Researcher: The target is an ABM domain-containing protein from the Terrabacteria group: MNKDKKMTHTSMAYFSCKEGMGEVLLPAVLEGLTETRAFEGNLSIHTFVDQDNSDRIILWEQWATRENYEAYLHWRVETGMIEGLTPFLTEPPQFTHLEPKD

The starting binder is a nanobody: EVQLLESGGGEVQPGGSLRLSCAASGFTDSNVFDSWYRQAPGKQREWVSTIKDDGSIKYAESVKGRFTISRDNAKNTLYLQMSSLRAEDTAVYYCAKVTGTPRRGGGFGLLELYWGQGTLVTVKP

Computed backbone of the complex, before any changes:
Amino acid sequence: MNKDKKMTHTSMAYFSCKEGMGEVLLPAVLEGLTETRAFEGNLSIHTFVDQDNSDRIILWEQWATRENYEAYLHWRVETGMIEGLTPFLTEPPQFTHLEPKD
Amino acid sequence: EVQLLESGGGEVQPGGSLRLSCAASGFTDSNVFDSWYRQAPGKQREWVSTIKDDGSIKYAESVKGRFTISRDNAKNTLYLQMSSLRAEDTAVYYCAKVTGTPRRGGGFGLLELYWGQGTLVTVKP
């Protein structure tokens, strides 16, 4: 009932780090979340590391709208985040846009 | 232009010691981390130790108490003093340097990662 009125946007970001770089990169990722949490429309962000692969970092995010999230991603691209991450990663970051089903 | 050059590897008896060096040249950005990694045959590269720009130091549990990381800023050289060496310490050892300025809340785009070519340490059976 009230779930049908939510316009929140759920996203997950996946970072596949080069061997041994997850531990090096993780503190920088965590520090960077201060700006994420302050960005217009961010509701929450949580950081996970895959228990079977410490070089896989996962962000689980809630945003007020998909438009807010896309503006945030554009801002990170314009300020050089994606380019700066590339040396630490085996592949480009994966960004997903999720629809809640319950 | 920028270069990391490891040296000091070789063969050693169990219980022996070696000192590895990693000479850095050509770097103009601020240092963030200096680290040692190692890769044994058939295994993934694993973290050994890190020294941050503020001087704080961490070690992998498998080497704590036996290895000492240090840095000589005047010579731009990172060191790993290894003692009480064991057969399982046999590996190619790599230095890694991360440069740039991590920002409060926004440091993703400012970090650069560099690797050396490696130096082989063999602890005889």

Which part of the target are we looking at?

Modeller: A mostly helical surface, taking in target residues between E23 and E35 and between R76 and F88, along with the loop residues E19, G20 and M21. It mixes hydrophobic side chains with glutamates. Numbering is sequential along each chain, not by an antibody scheme. All structures and binding outcomes here are computed, not measured in a laboratory.

Researcher: What does P102H/R104H/L113I do in the binder's CDR3?

Modeller: The starting design has no reliable placement on the target, so the old residues' contacts are unknown. The mutant is predicted to bind more weakly, and the start remains the current lead. It cannot be placed reliably either, leaving no structural explanation.

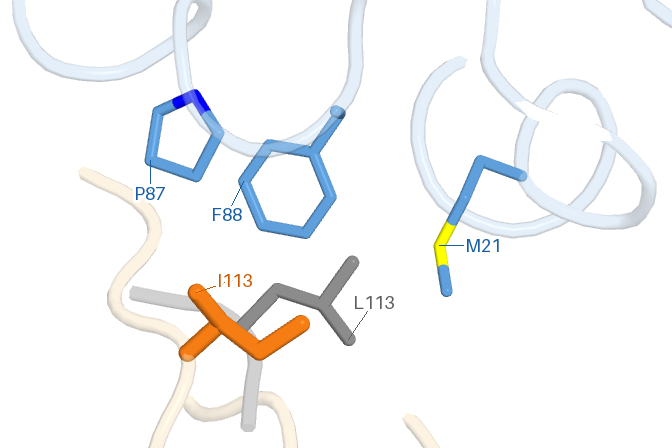
L113I is shown near target M21, P87 and F88, with the old side chain gray, the new one orange and target residues blue. In every panel, a dashed line is a polar contact in that particular model; a bond that most other predictions lack is treated as absent in the text.

Researcher: What about G100R, in the same loop?

Modeller: Again, the old residue has no contacts to go on. Predicted affinity increases greatly, and this mutant becomes the current lead. The binder now has a defined position, with R100 forming a salt bridge to target E31. That charge pair probably helps locate CDR3, and replacing a flexible glycine may also steady the loop.

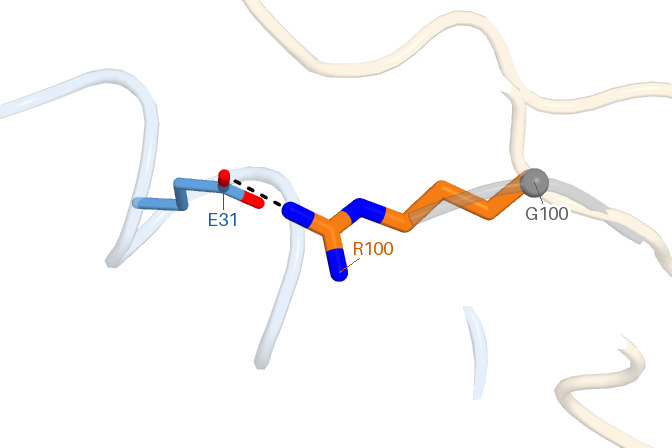
G100R is shown with the two binders superposed beside target E31.

Researcher: How does K58F fare in CDR2?

Modeller: Binder K58 lies against target E23 and forms a salt bridge with it. The change is predicted to be highly deleterious, and no dependable complex emerges. Phenylalanine cannot pair with a carboxylate, so the lost charge is a likely cause.

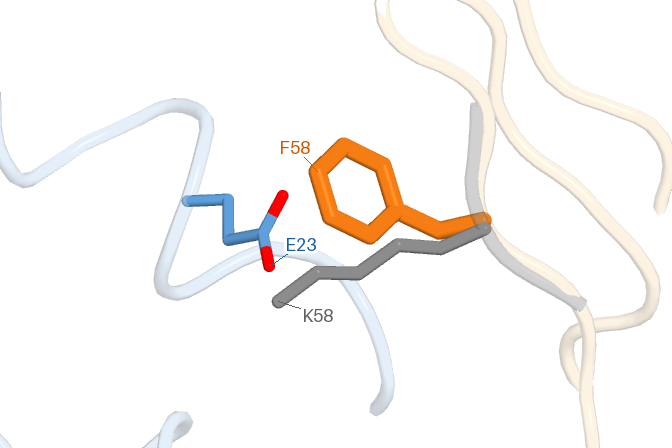
K58F is shown with the two binders superposed beside target E23.

Researcher: And K52R/R103T/E112L?

Modeller: Binder K52 in CDR2 only grazes target E23, while R103 and E112 in CDR3 brush target T79 and F88, respectively. Predicted affinity decreases sharply, and the binder's placement becomes uncertain. Such light contacts do not explain the drop, and no single change can be blamed.

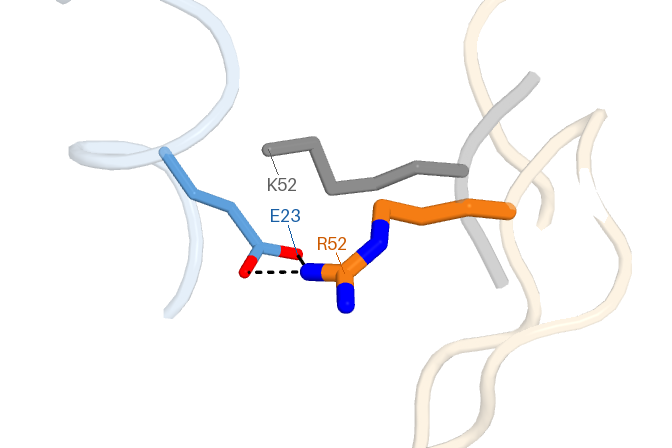
K52R is shown next to target E23.

Researcher: What happens with F33Q/V98W/G107H?

Modeller: Binder F33 in CDR1 rests on target M21 and V24. In CDR3, V98 meets target V24 and F88, and G107 makes a backbone hydrogen bond to target E35. This mutant is predicted to bind far more weakly and has no settled position. Tryptophan may crowd the space that valine fills, glutamine brings polarity to a hydrophobic patch, and histidine may distort the loop, but these effects cannot be separated.

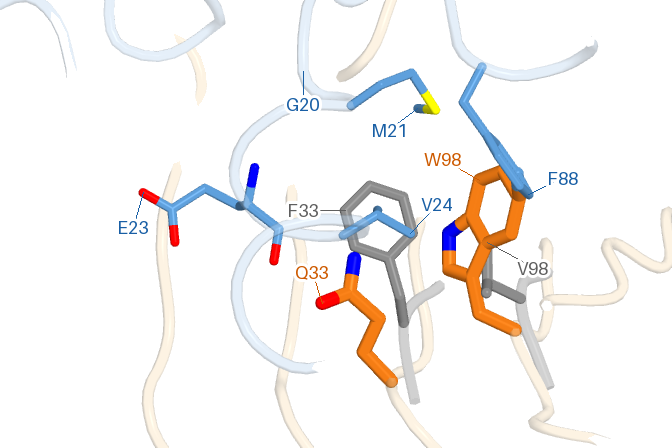
V98W and F33Q are shown with target G20, M21, E23, V24 and F88.

Researcher: What does K58H give?

Modeller: It replaces the lysine paired with target E23 and is predicted to be very harmful. The complex is no longer well defined. Histidine is shorter and mostly uncharged at neutral pH, so it probably cannot maintain the salt bridge.

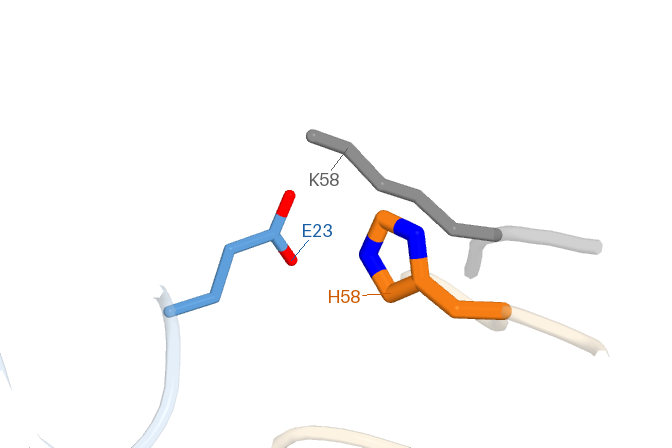
K58H is shown next to target E23.

Researcher: And K58V?

Modeller: The same packing and salt bridge with target E23 are involved. Predicted affinity decreases steeply, again without a trustworthy placement. Phenylalanine, histidine and valine differ widely in shape, which suggests that what they all lack is lysine's positive charge on a long, flexible chain.

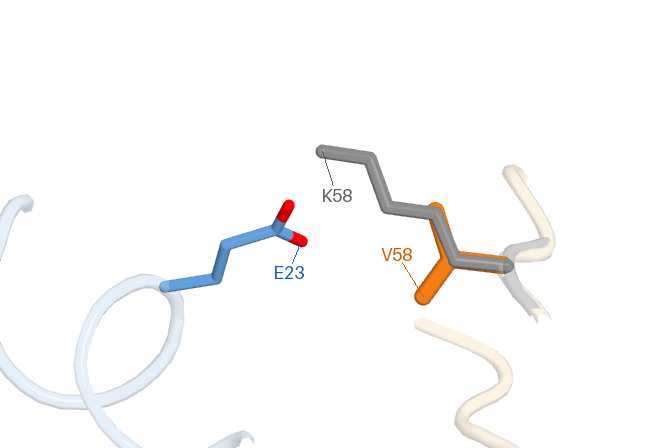
K58V is shown with the two binders superposed beside target E23.

Researcher: How about G106D in CDR3?

Modeller: Binder G106 makes only glancing contact with target E35. The change is predicted to be neutral and is not carried forward. D106 just reaches target E35 and R76, while binder L111 gains contact with target V24. The position seems peripheral enough to tolerate a side chain.

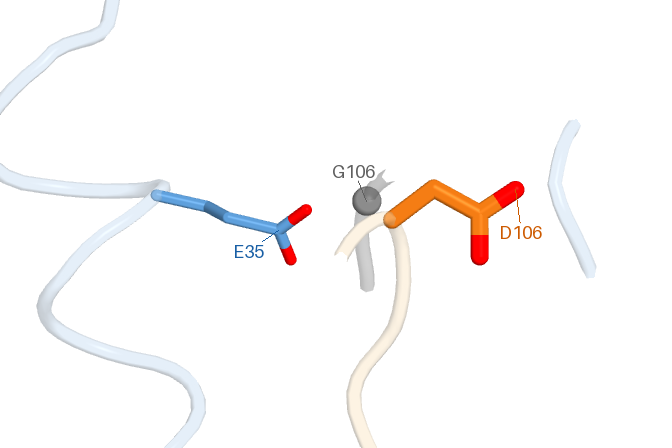
G106D is shown next to target E35.

Researcher: What comes of F33A/K52L/T101V?

Modeller: Binder F33 sits against target M21 and V24, K52 grazes target E23, and T101 in CDR3 has no consistent partner. The combination is predicted to be beneficial and joins G100R in the current lead. A33 keeps the V24 contact but gives up M21, L52 also meets V24, and V101 still has no regular contact. Binder L111 now reaches target L25. A smaller residue at 33 might let the surfaces settle together, though this mutant cannot show which change is responsible.

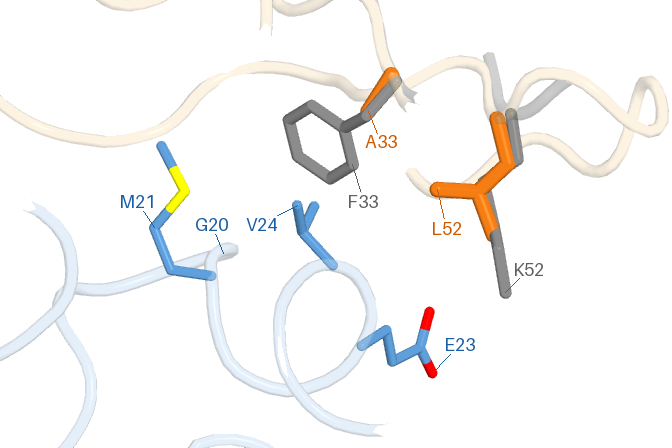
F33A and K52L are shown with target G20, M21, E23 and V24.

Researcher: And V98Y/R100Q/F108H, all in CDR3?

Modeller: Binder V98 touches target V24 and F88, R100 pairs with target E31, and F108 lies across target A28, V29, G32 and M81. The mutant is predicted to bind much more weakly, and its position is unresolved. Added bulk at 98, lost charge at 100 and a more polar ring at 108 could each contribute.

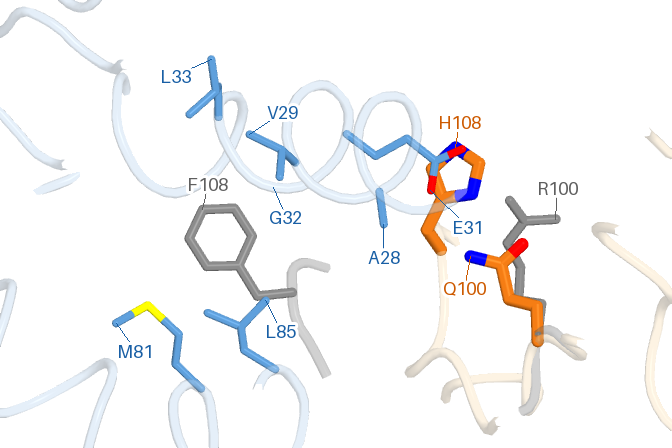
F108H and R100Q are shown on superposed binders with target A28, V29, E31, G32, L33, M81 and L85.

Researcher: What does G106R do?

Modeller: In the current lead, G106 makes a backbone hydrogen bond to target E35. The change is predicted to be harmless but brings no gain, so glycine stays. R106 leans on target W75 instead, perhaps trading one interaction for another. With aspartate tolerated too, charge seems to matter little here.

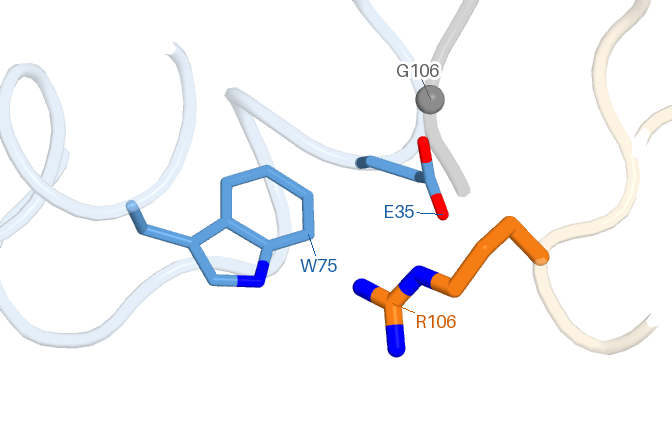
G106R is shown on superposed binders with target E35 and W75.

Researcher: What about L52K, which restores the starting residue?

Modeller: Binder L52 rests against target V24. With lysine back, the binder is predicted to bind more tightly, and it becomes the current lead. K52 lies against target E23, where a positive charge plausibly suits the acidic surroundings, although no salt bridge is assigned. This suggests that the earlier gain comes from F33A, T101V or both, in spite of K52L.

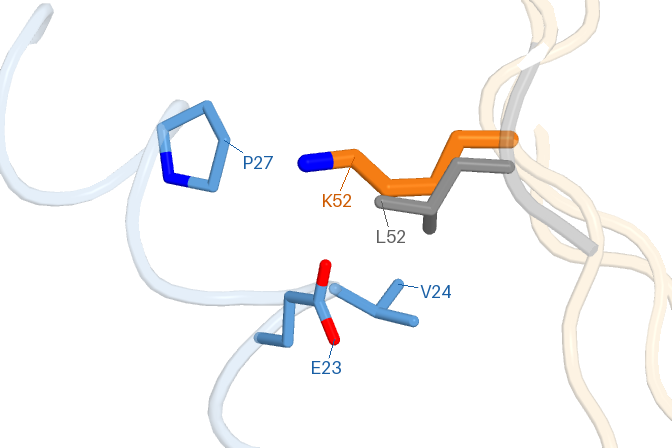
L52K is shown with target E23, V24 and P27.

Researcher: How does L113W fare?

Modeller: Binder L113 in CDR3 nestles among target M21, P87 and F88. Tryptophan is predicted to be strongly deleterious. It keeps M21 and F88 and reaches target K18, but loses P87. Elsewhere, binder W47 loses its backbone hydrogen bond to target E19, and binder F108 parts from target R76. The large ring probably shifts the binder enough to disturb distant contacts.

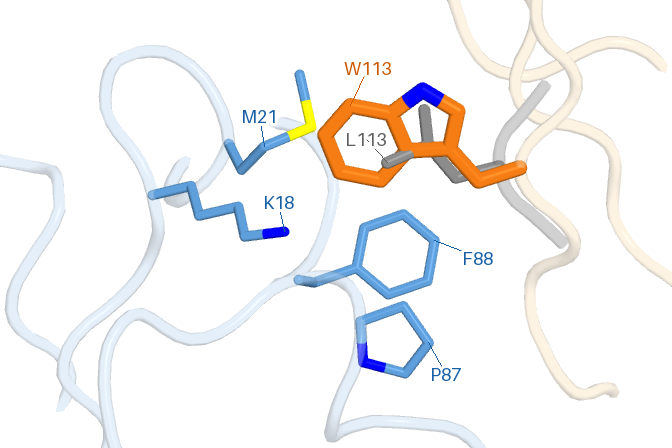
L113W is shown with target K18, M21, P87 and F88.

Researcher: And L111M?

Modeller: Binder L111 in CDR3 contacts target L25, A28 and F88. Predicted affinity decreases. Yet M111 keeps those partners and adds target V24, and binder R103 gains a salt bridge to target E31, so the contacts do not account for the result. Flexible methionine may simply fit less snugly than branched leucine.

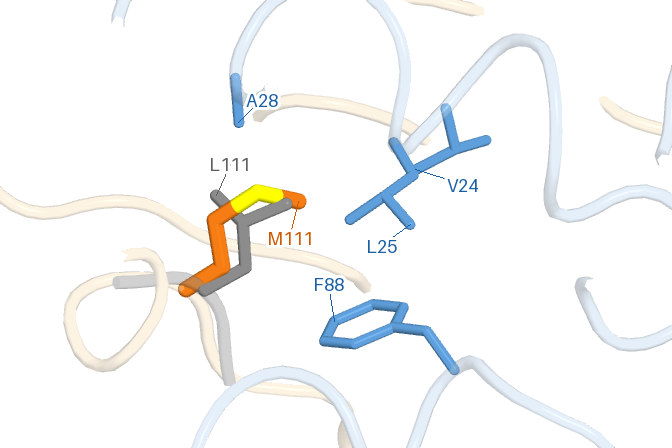
L111M is shown with target V24, L25, A28 and F88.

Researcher: What happens with D29F/K52L/L113W?

Modeller: Binder D29 in CDR1 has no lasting target contact, K52 lies against target E23, and L113 meets target M21, P87 and F88. Together the changes are predicted to be very harmful, and the binder cannot be placed with confidence. The single changes at 52 and 113 already argue against leucine and tryptophan there, respectively, while the effect of D29F remains unknown.

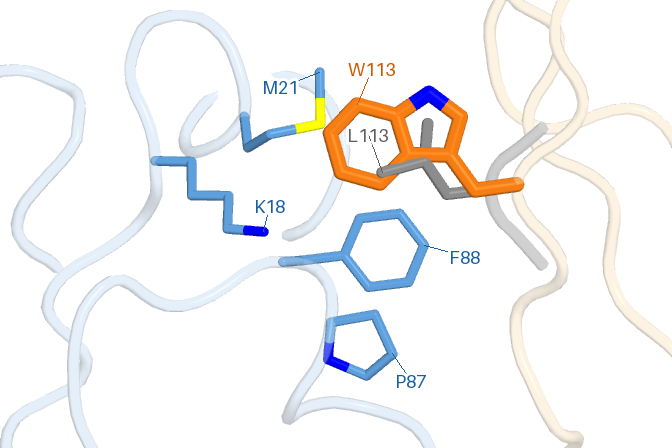
The L113W change of this mutant is shown with target K18, M21, P87 and F88.

Researcher: What does L111F give?

Modeller: It replaces the leucine sitting on target L25, A28 and F88, and the mutant is predicted to bind more weakly. F111 has the same partners, so they offer no explanation. Taken with methionine, it suggests that leucine's shape matters beyond its hydrophobicity.

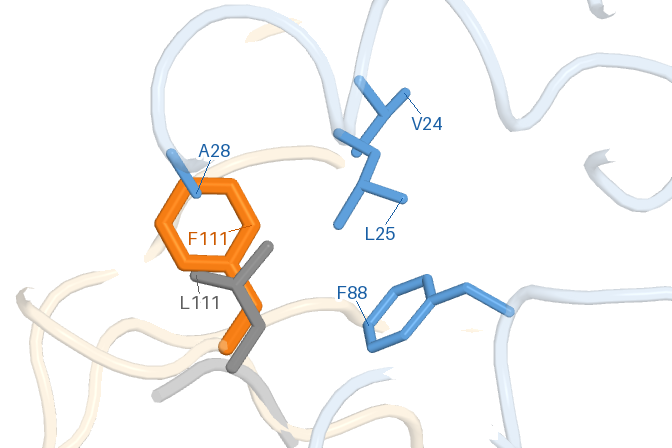
L111F is shown with target V24, L25, A28 and F88.

Researcher: How about R100D?

Modeller: Binder R100 forms the salt bridge with target E31. The change is predicted to be deleterious. D100 puts a negative charge close to E31, probably turning attraction into repulsion. The binder still has a defined position, so in this background the bridge appears useful without being essential for docking.

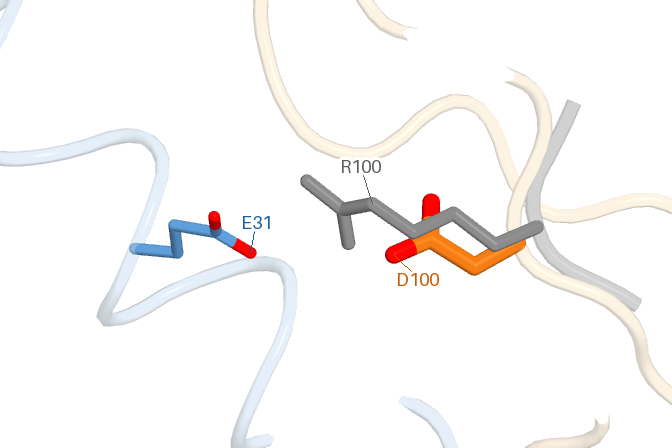
R100D is shown next to target E31.

Researcher: Which design comes out best overall?

Modeller: The one carrying F33A/G100R/T101V. It has a confidently modelled interface and is predicted to bind far more tightly than the start: EVQLLESGGGEVQPGGSLRLSCAASGFTDSNVADSWYRQAPGKQREWVSTIKDDGSIKYAESVKGRFTISRDNAKNTLYLQMSSLRAEDTAVYYCAKVTRVPRRGGGFGLLELYWGQGTLVTVKP

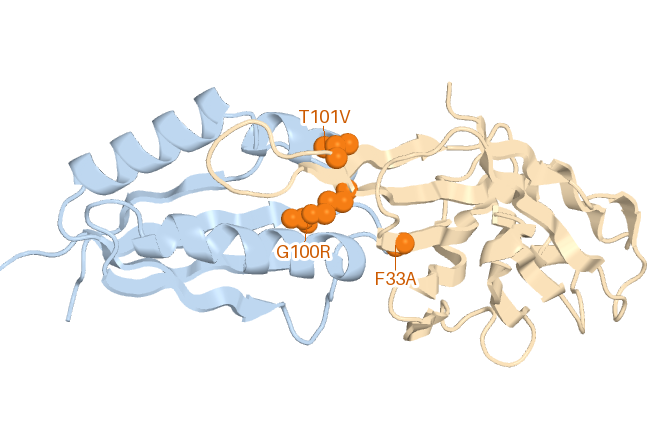
The whole complex is shown with the target pale blue, the binder pale orange and the side chains from F33A/G100R/T101V as orange spheres.

Researcher: What does this target want from a binder?

Modeller: The predictions favor well-fitted hydrophobic side chains, with positive charges facing the target's glutamates. In CDR3, V98 covers target V24 and F88, L111 covers L25, A28 and F88, and L113 covers M21, P87 and F88. Binder F108 spans target A28, V29, G32, R76 and M81, and both G107 and F108 make backbone hydrogen bonds to target E35. The case for V98, G107 and F108 rests on contacts and combined changes only.

For charge, they favor arginine at binder position 100 facing target E31, and lysines at 52 and 58 facing target E23. Alanine suffices at 33 against target V24, and 106 tolerates either charge. In the framework, Y37 and W47 hydrogen-bond to target E19 and rest on its loop, though neither is varied.

They argue against removing the charge at 58, putting an acid at 100, exchanging L111 for methionine or phenylalanine, and enlarging L113 to tryptophan.